# A nanobody against YafP, substitution by substitution

The starting design was a nanobody of 118 residues, modelled with its third complementarity-determining region (CDR3) lying against helices and strands of YafP, a putative bacterial N-acetyltransferase.

Target sequence: MEYRVRHSITDAEDVSMLSRLMHESVHGVADSAYSAEERAAWSPAPRDGEEARERFAGQHVWIAEDDEGPCAFMTLKDDGYLDFAYALPRAAGRGAAGRVYDALEAWARAEGVGTLTSDISLVARPFMEKRGWHVLRKQENVVGEVILINFRMEKNLSAEV

Starting design: QVQLQESGGGLVQPGGSLRLSCAASGSISSIIIMGWYRQVPGKERELVATIFSSGVTKFADSARGRFTISRGNAKNTVYLQMNNLKPEDTAVYYCWSLENFSNLRQTWGQGTQVTVSS

Computed backbone of the complex, before any changes:
Amino acid sequence: MEYRVRHSITDAEDVSMLSRLMHESVHGVADSAYSAEERAAWSPAPRDGEEARERFAGQHVWIAEDDEGPCAFMTLKDDGYLDFAYALPRAAGRGAAGRVYDALEAWARAEGVGTLTSDISLVARPFMEKRGWHVLRKQENVVGEVILINFRMEKNLSAEV
Amino acid sequence: QVQLQESGGGLVQPGGSLRLSCAASGSISSIIIMGWYRQVPGKERELVATIFSSGVTKFADSARGRFTISRGNAKNTVYLQMNNLKPEDTAVYYCWSLENFSNLRQTWGQGTQVTVSS
């Protein structure tokens, strides 16, 4: 068992760490699908301070840890929107995201969440499809001269027996 | 969550001017771009103009030179000044915003009708 997964409401003490984890993930994992210019438009710097705290406030978080510390996480809003889903390069392709996701989905089902939704990157799309999510639409996010592709996706938990 | 409210649409004669406004509210701290799209019935929405939080602006070719985009003193308001309007500018104009903390997430306003007719 390589990963320990913890669950909580997002704590203010975790916000800086989660923001850095996101930034490192975008620049270290998303480079297989996004140019340096696109990644800079997506995450120009780790976010910090009151802006970052407000962005995470009230969300449930699942964090995977290895011997070097936190390495993957996901968050879920009360309405079933999966807001953050990121893994560091050292944890990519090693099952950390799967462990985090399984815990998130199990909790969502136990709490009676009917549908999970999100706006999913090119990199994360195969992971989500393998877990039964489907694309509702492809989206072009125009950031100046850069167009960043992502996908509105969903998984209907209520329709499964 | 972000909410957008447009105003300022209406009927104007060719060569006239209109000023659209868009007020953003809610959790707006992660918005990096605001702007305007327009849509003629039966066609896809097309970009008109955007403004970054930095103040950098961009325009579609059809708008360049005739339209300007600016931020209001209230900081959460964006204006599209449309001058020398032509019948082909007739469309529903939508305010649009993009957040980039976490997922790239778009928000759209309800739309305001602009009609250019003699």

Numbering here is sequential along each chain and follows no antibody scheme. Within CDR3, Phe101 sat among the target's Met22, Arg47, Ala52, Arg55, Phe56 and Phe84, while Asn100, Ser102, Asn103, Leu104 and Gln106 made hydrogen bonds. CDR1 and CDR2 rested mainly on the target's Val143 to Glu145, where a strand ran into a loop.

All structures were computed, and the effect of each substitution was inferred from prediction rather than measured. Each variant was built from, and compared with, the best design so far, called the baseline.

## 1. S53I/F101I

The binder's Ser53 had no steady target contact, whereas Phe101 combined extensive packing with a backbone hydrogen bond to target Arg55. The predicted change in binding was a large decrease, and the pair was dropped. The variant could not be placed reliably. Branched isoleucine may have been a poor replacement for a flat ring, although the substitutions were not separated.

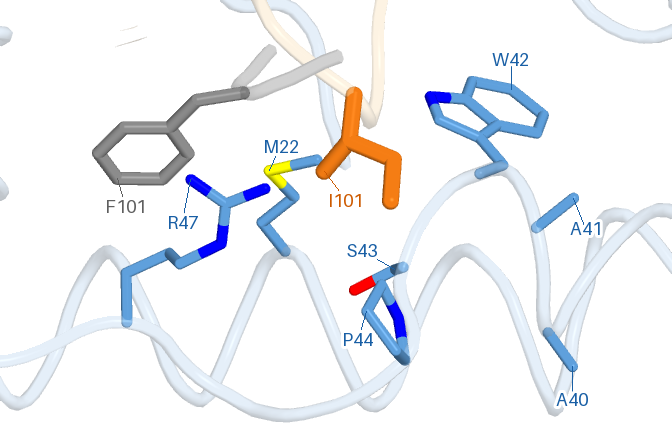
F101I overlaid on the earlier pose near target Met22, Trp42 and Arg47, with the old side chain gray, the new one orange and target residues blue. Each close-up shows one of several predicted models, with close polar atoms joined by dashes; the text goes by what most predictions agree on, which may be fewer bonds.

## 2. N103Y

The binder's Asn103 hydrogen-bonded to target Tyr81 and Ser118 and to the backbone of Leu82, Asp83 and Asp119. Compared with the baseline, N103Y produced far looser predicted binding and was rejected. No dependable pose emerged. A compact amide can both donate and accept hydrogen bonds, and the much larger tyrosine probably could not reproduce its geometry.

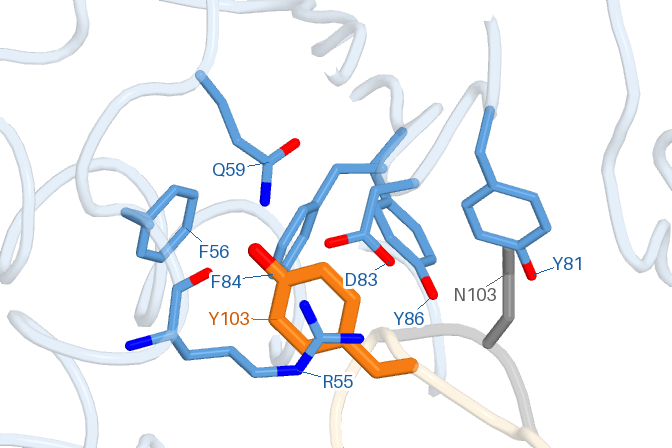
N103Y overlaid on the earlier pose near target Tyr81, Asp83 and Phe84.

## 3. V56T

Val56, in the binder's CDR2, made no lasting contact with the target. Swapped into the baseline, V56T boosted predicted binding and was carried forward. Threonine made no steady contact either, but binder Arg105 gained a salt bridge to target Asp119, and binder Gln106 packed against target Asn141. Exchanging a methyl for a hydroxyl may have acted indirectly; local contacts did not explain the gain.

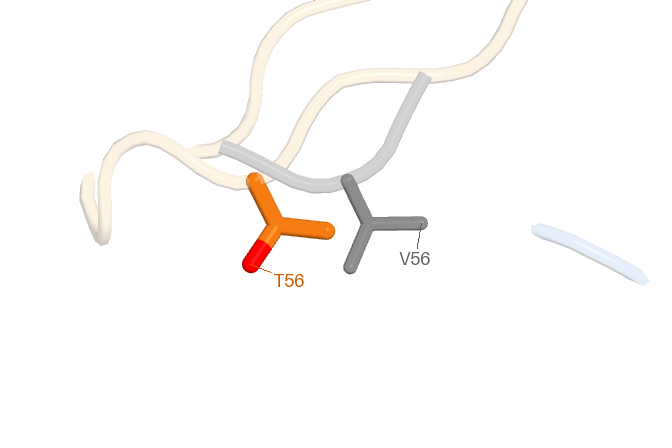
V56T, with no target residue close enough to be drawn.

## 4. I33A/E99N

The binder's Ile33 lay against target Val143, and its Glu99 formed a salt bridge with target Arg55 in this baseline. The computed effect on binding was a large decrease, so the baseline stood. The complex had no reliable arrangement. Removing a nonpolar contact and a charge pair together may have cost too much in this background, but neither loss could be blamed alone.

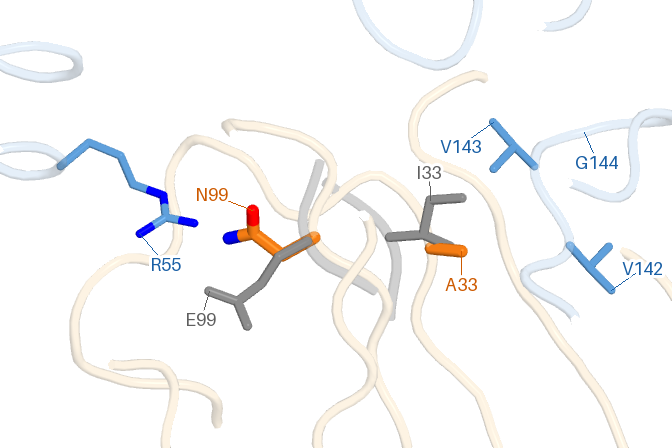
I33A/E99N with target Arg55, Val142, Val143 and Gly144.

## 5. F52A/S54G/E99N

In the binder, Phe52 touched target Val143, Ser54 had no steady partner, and Glu99 paired with target Arg55. Relative to the baseline, the variant was predicted to bind far more loosely and was discarded. Its position on the target was uncertain. Lost contacts and a more flexible CDR2 could have contributed, though the result applied only to the combination.

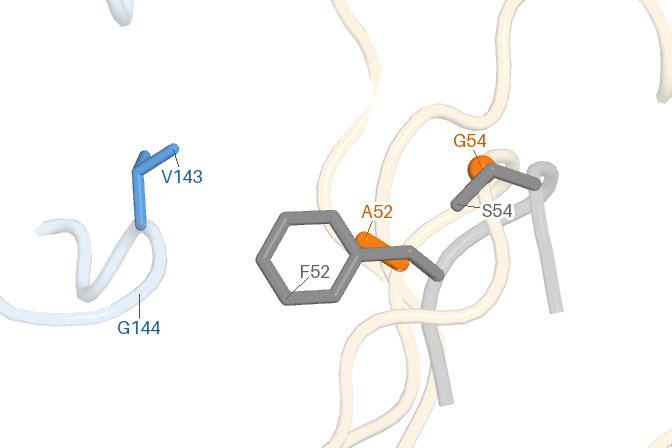
F52A and S54G with target Val143 and Gly144.

## 6. F101Y

This substitution added a hydroxyl to binder Phe101, whose neighbours included target Met22, Phe56 and Phe84. Introduced into the baseline, it impaired predicted binding and was not kept. Tyrosine still packed against target Arg47, Ala52, Arg55 and Phe84 and reached Glu51, but lost Met22 and Phe56. Its backbone hydrogen bond moved from Arg55 to Arg47. The polar tip probably displaced the ring from the nonpolar part of the pocket.

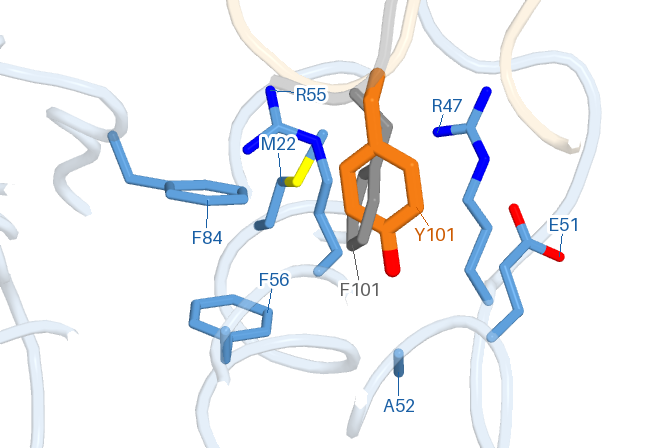
F101Y among target Met22, Arg47, Arg55, Phe56 and Phe84.

## 7. I32G/F52A/E99N

The binder's Ile32 grazed target Val143, Phe52 packed against that same valine, and Glu99 held the salt bridge to target Arg55. The predicted change in binding was an increase, and all three substitutions entered the baseline.

Gly32 and Ala52 had no steady contacts, and Asn99 only brushed Arg55. Elsewhere, binder Ser29 gained a hydrogen bond to target Glu54, and binder Lys58 and Trp96 met target Val142, although binder Asn100 lost its bond to the backbone of target Trp42. Smaller side chains may have let the nanobody settle differently. Since F52A/E99N had also appeared in variant 5, the accompanying substitution evidently mattered.

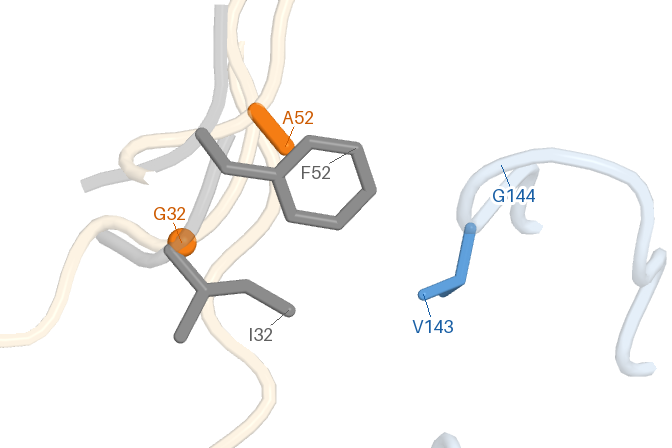
F52A and I32G with target Val143 and Gly144.

## 8. S102K/L104P

The binder's Ser102 hydrogen-bonded to target Trp42, Asp83 and Tyr86 and touched Phe84. Its Leu104 packed against target Trp42, Asn141 and Leu148, with a backbone hydrogen bond to Asn150. Against the baseline, the pair gave far looser modelled binding and was rejected. No convincing pose was found. Lysine may have been too long for the serine's site, while proline restricts the backbone and removes its amide hydrogen.

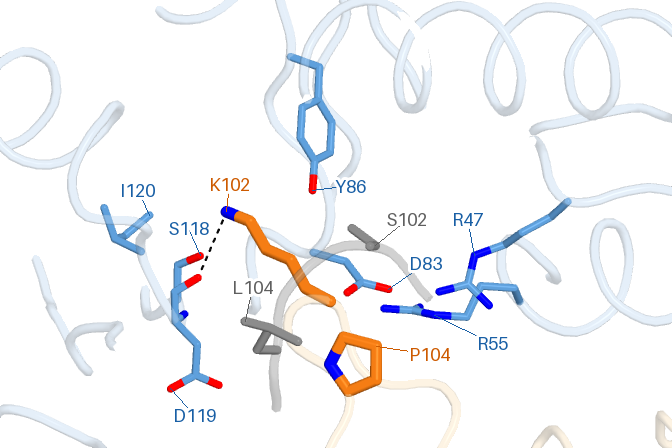
S102K/L104P with target Arg47, Arg55, Asp83, Tyr86 and Asp119.

## 9. M34L

Met34, in the binder's CDR1, had no persistent target contact. Placed in the baseline, M34L left predicted binding about the same and was not adopted. Leucine likewise stayed out of the interface, consistent with a conservative exchange between nonpolar side chains of similar size.

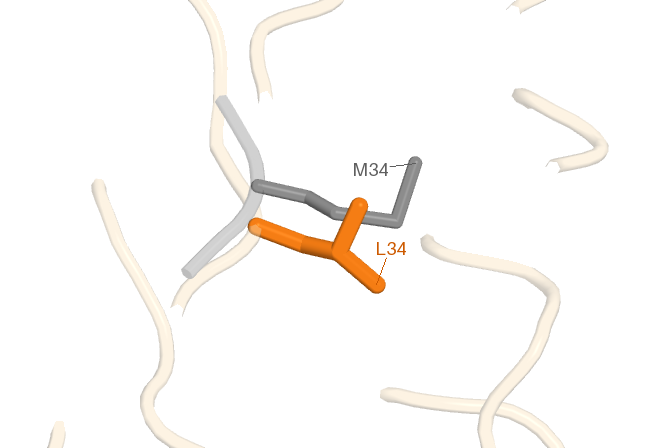
M34L, with no target residue near enough to be shown.

## 10. N103H/R105I

The binder's Asn103 bonded to target Tyr81, Ser118 and the backbone of Leu82 and Asp83. Its Arg105 rested on target Tyr81, near the like charges of Lys77 and Arg152. The computed result was a large decrease in binding, and the baseline was retained. The variant had no trustworthy placement. Any relief of charge repulsion was apparently outweighed, perhaps by disruption of the asparagine's hydrogen bonds.

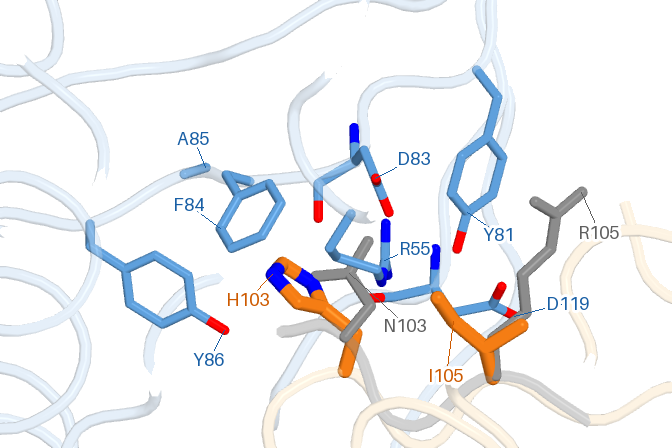
N103H/R105I overlaid on the earlier pose near target Tyr81, Asp83 and Asp119.

## 11. W96H/S102H

The binder's Trp96 contacted target Val142, while Ser102 touched target Phe84 and bonded to Trp42, Asp83 and Tyr86. Compared with the baseline, the two histidines produced looser predicted binding and were set aside.

His96 had no steady contact. His102 packed against target Met22 and Phe84 and made a backbone hydrogen bond to Arg55, all partners of binder Phe101, which itself lost Phe84. Binder Asn100 and Leu104 also lost contacts, with target Ala41 and Trp42 respectively. This suggested that bulk at position 102 had shifted the loop, although W96H may have shared the cost.

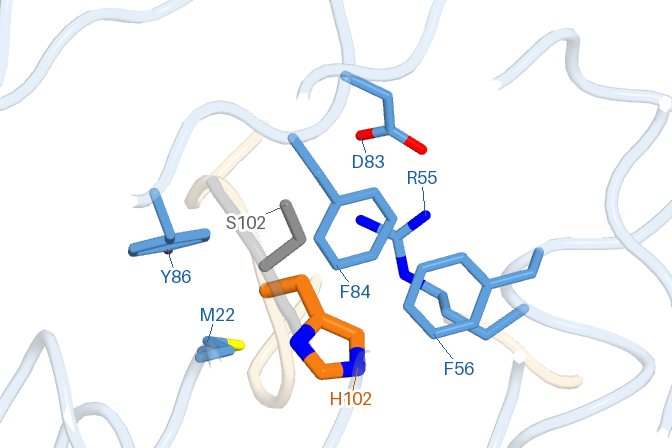
S102H with target Met22, Arg55, Asp83, Phe84 and Tyr86.

## 12. F101A/L104N

The binder's Phe101 occupied the pocket around target Met22 and Phe84, and Leu104 lay against target Trp42, Asn141 and Leu148. Swapped into the baseline, the pair severely impaired predicted binding and was dropped. No reliable complex resulted. Removing the ring and making the leucine polar probably stripped CDR3 of much of its nonpolar packing.

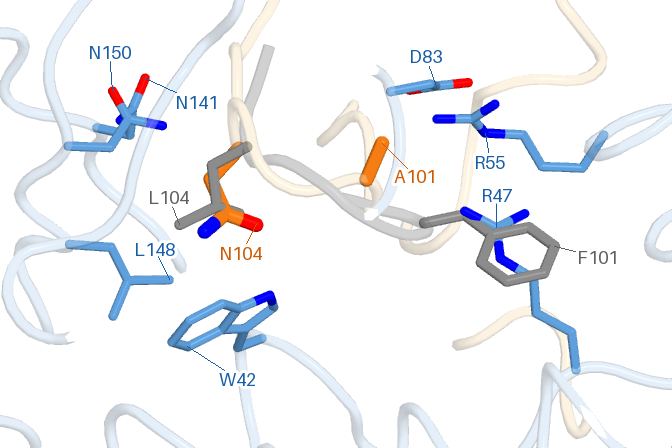
F101A/L104N with target Trp42, Arg47, Arg55, Asn141 and Leu148.

## 13. I33L

The binder's Ile33, which packed against target Val143, was replaced by its isomer. The predicted change in binding was a decrease, and isoleucine stayed. Leucine touched the same valine, so the contacts did not explain the loss. Its branch lies farther from the backbone and may have fitted the available space less well.

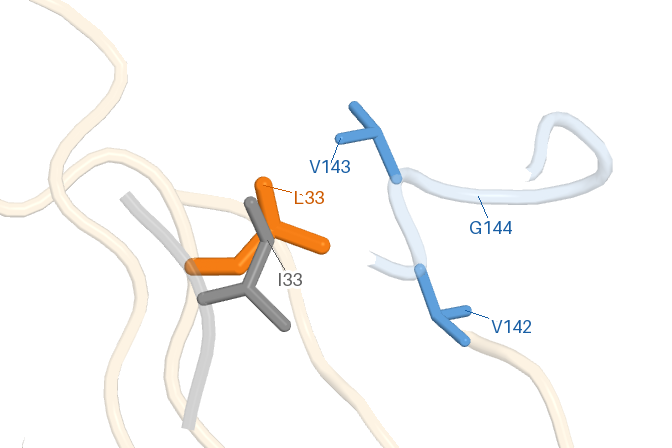
I33L beside target Val142, Val143 and Gly144.

## 14. F101D

The binder's Phe101 contacted target Met22, Ala52 and Phe84 as well as the positively charged Arg47 and Arg55. Relative to the baseline, aspartate gave far looser predicted binding and was rejected. The nanobody could not be positioned with confidence. Despite the nearby arginines, the pocket appeared to favor a broad nonpolar ring over a small carboxylate, which is costly to remove from water.

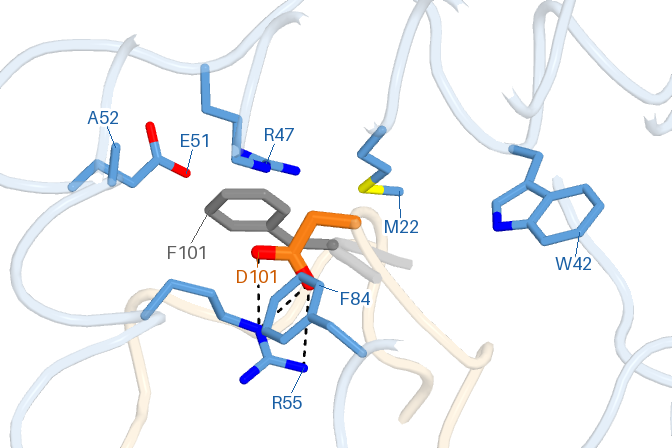
F101D with target Met22, Arg47, Arg55 and Phe84.

## 15. K58L/N103R/L104T

The binder's Lys58 touched target Val142 and formed a salt bridge with Glu145. Its Asn103 held the hydrogen bonds around target Tyr81 and Ser118, and Leu104 packed against target Trp42, Asn141 and Leu148. Together the substitutions greatly impaired modelled binding, and none was kept. The pose was unresolved. A charge pair, a polar network and nonpolar packing had all been put at risk, so no single cause could be assigned.

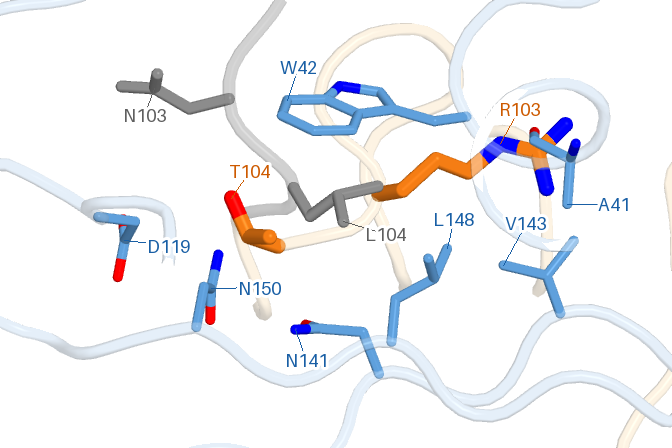
N103R and L104T overlaid on the earlier pose near target Trp42, Asp119, Asn141 and Leu148.

## 16. S29K/S54G

The binder's Ser29 hydrogen-bonded to target Glu54, while its own Ser54 had no stable contact. The computed change in binding was an increase, and the variant became the baseline.

Lys29 formed a salt bridge with target Glu50, packed against Glu50 and Glu54, and bonded to Glu54 through its backbone. Gly54 made no steady contact. Binder Phe101 gained target Glu51, while binder Lys58 left target Val142. A long, positive side chain plausibly suited this acidic helix, though a contribution from glycine could not be excluded.

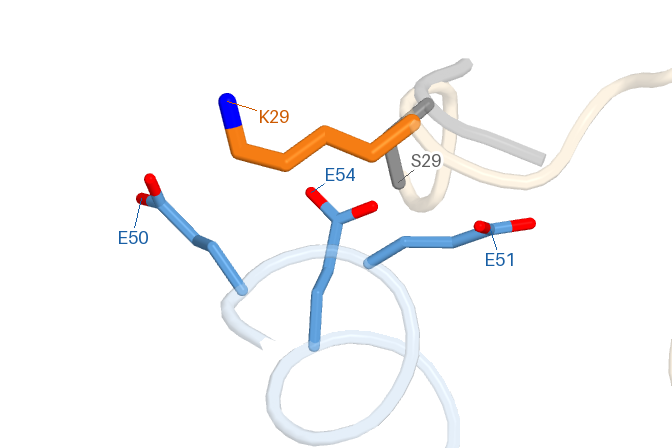
S29K with target Glu50, Glu51 and Glu54.

## 17. N100S

The binder's Asn100 hydrogen-bonded to the backbone of target Ala41. Compared with the baseline, N100S produced far looser predicted binding and was discarded. Serine instead made a backbone hydrogen bond to target Arg55. Binder Lys29 lost its packing with target Glu50 and its bond to Glu54, and binder Phe101 lost target Glu51, although binder Arg105 gained packing with target Asp119. Serine was probably too short to reach Ala41, with consequences extending into CDR1.

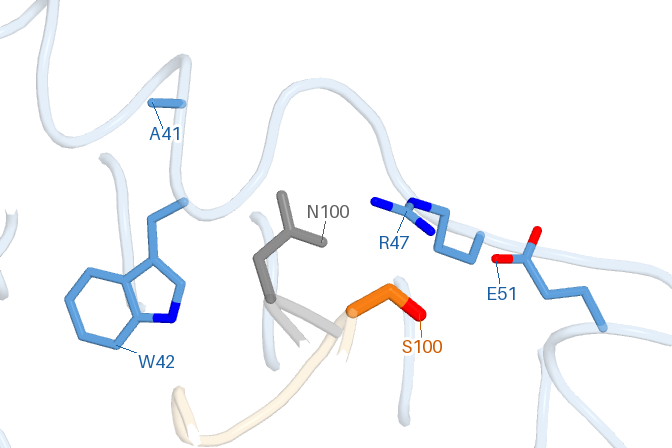
N100S with target Ala41, Trp42, Arg47 and Glu51.

## 18. I33A/M34L

The binder's Ile33 still rested on target Val143, and Met34 had no steady target partner. Swapped into the baseline, the pair boosted predicted binding and was retained.

Ala33 only skimmed target Val142, but the binder's Thr50 and framework Leu47 now packed against that valine, and binder Ala52 reached target Val143. Binder Lys29 gave up its packing with target Glu50 and its backbone bond to Glu54. A smaller residue at position 33 may have let neighbouring surfaces close in. The earlier neutrality of M34L supported this reading, though in a different background, and the contrast with variant 4 suggested that I33A depended on context.

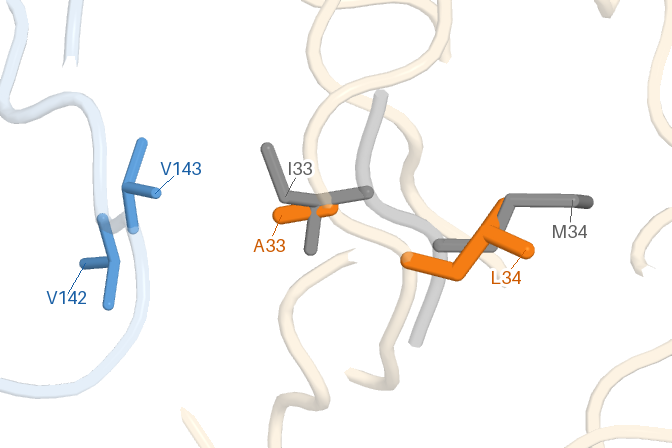
I33A/M34L with target Val142 and Val143.

## The resulting design and what the target favored

The best design was variant 18, which carried S29K/I32G/I33A/M34L/F52A/S54G/V56T/E99N. Its predicted binding was far better than that of the starting design, and its interface was modelled with confidence.

Final sequence: QVQLQESGGGLVQPGGSLRLSCAASGSIKSIGALGWYRQVPGKERELVATIASGGTTKFADSARGRFTISRGNAKNTVYLQMNNLKPEDTAVYYCWSLNNFSNLRQTWGQGTQVTVSS

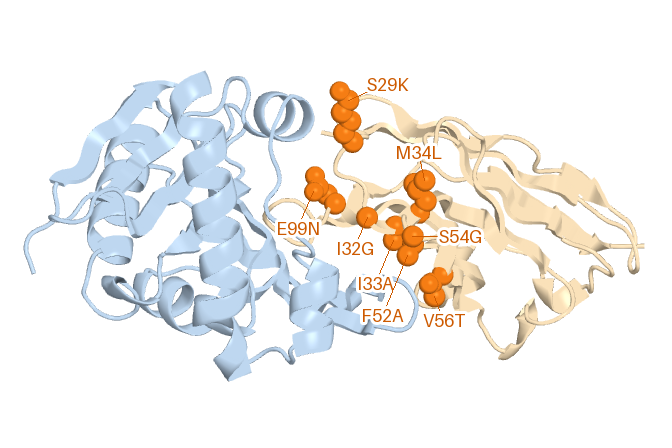
The whole final complex, with the target pale blue, the binder pale orange and side chains that differ from the start as orange spheres.

The predictions favored keeping the binder's CDR3 core intact. This meant asparagine at 100 to reach the backbone of target Ala41, phenylalanine at 101 for the pocket around target Met22 and Phe84, and a compact amide at 103 for target Tyr81 and Ser118. A small polar residue at 102 and a nonpolar leucine at 104 also appeared important, although these were changed only in combinations.

Around that core, the predictions favored positive side chains at binder positions 29 and 58, facing target Glu50 and Glu145, and threonine at 56. Small residues at 32, 33 and 52 accompanied the packing of binder Leu47, Thr50 and Trp96 against target Val142, but such trimming helped only in particular combinations. The changes to avoid, by these predictions, were adding polarity or removing the ring at 101, shortening 100, enlarging 102 or 103, and placing proline or a polar residue at 104.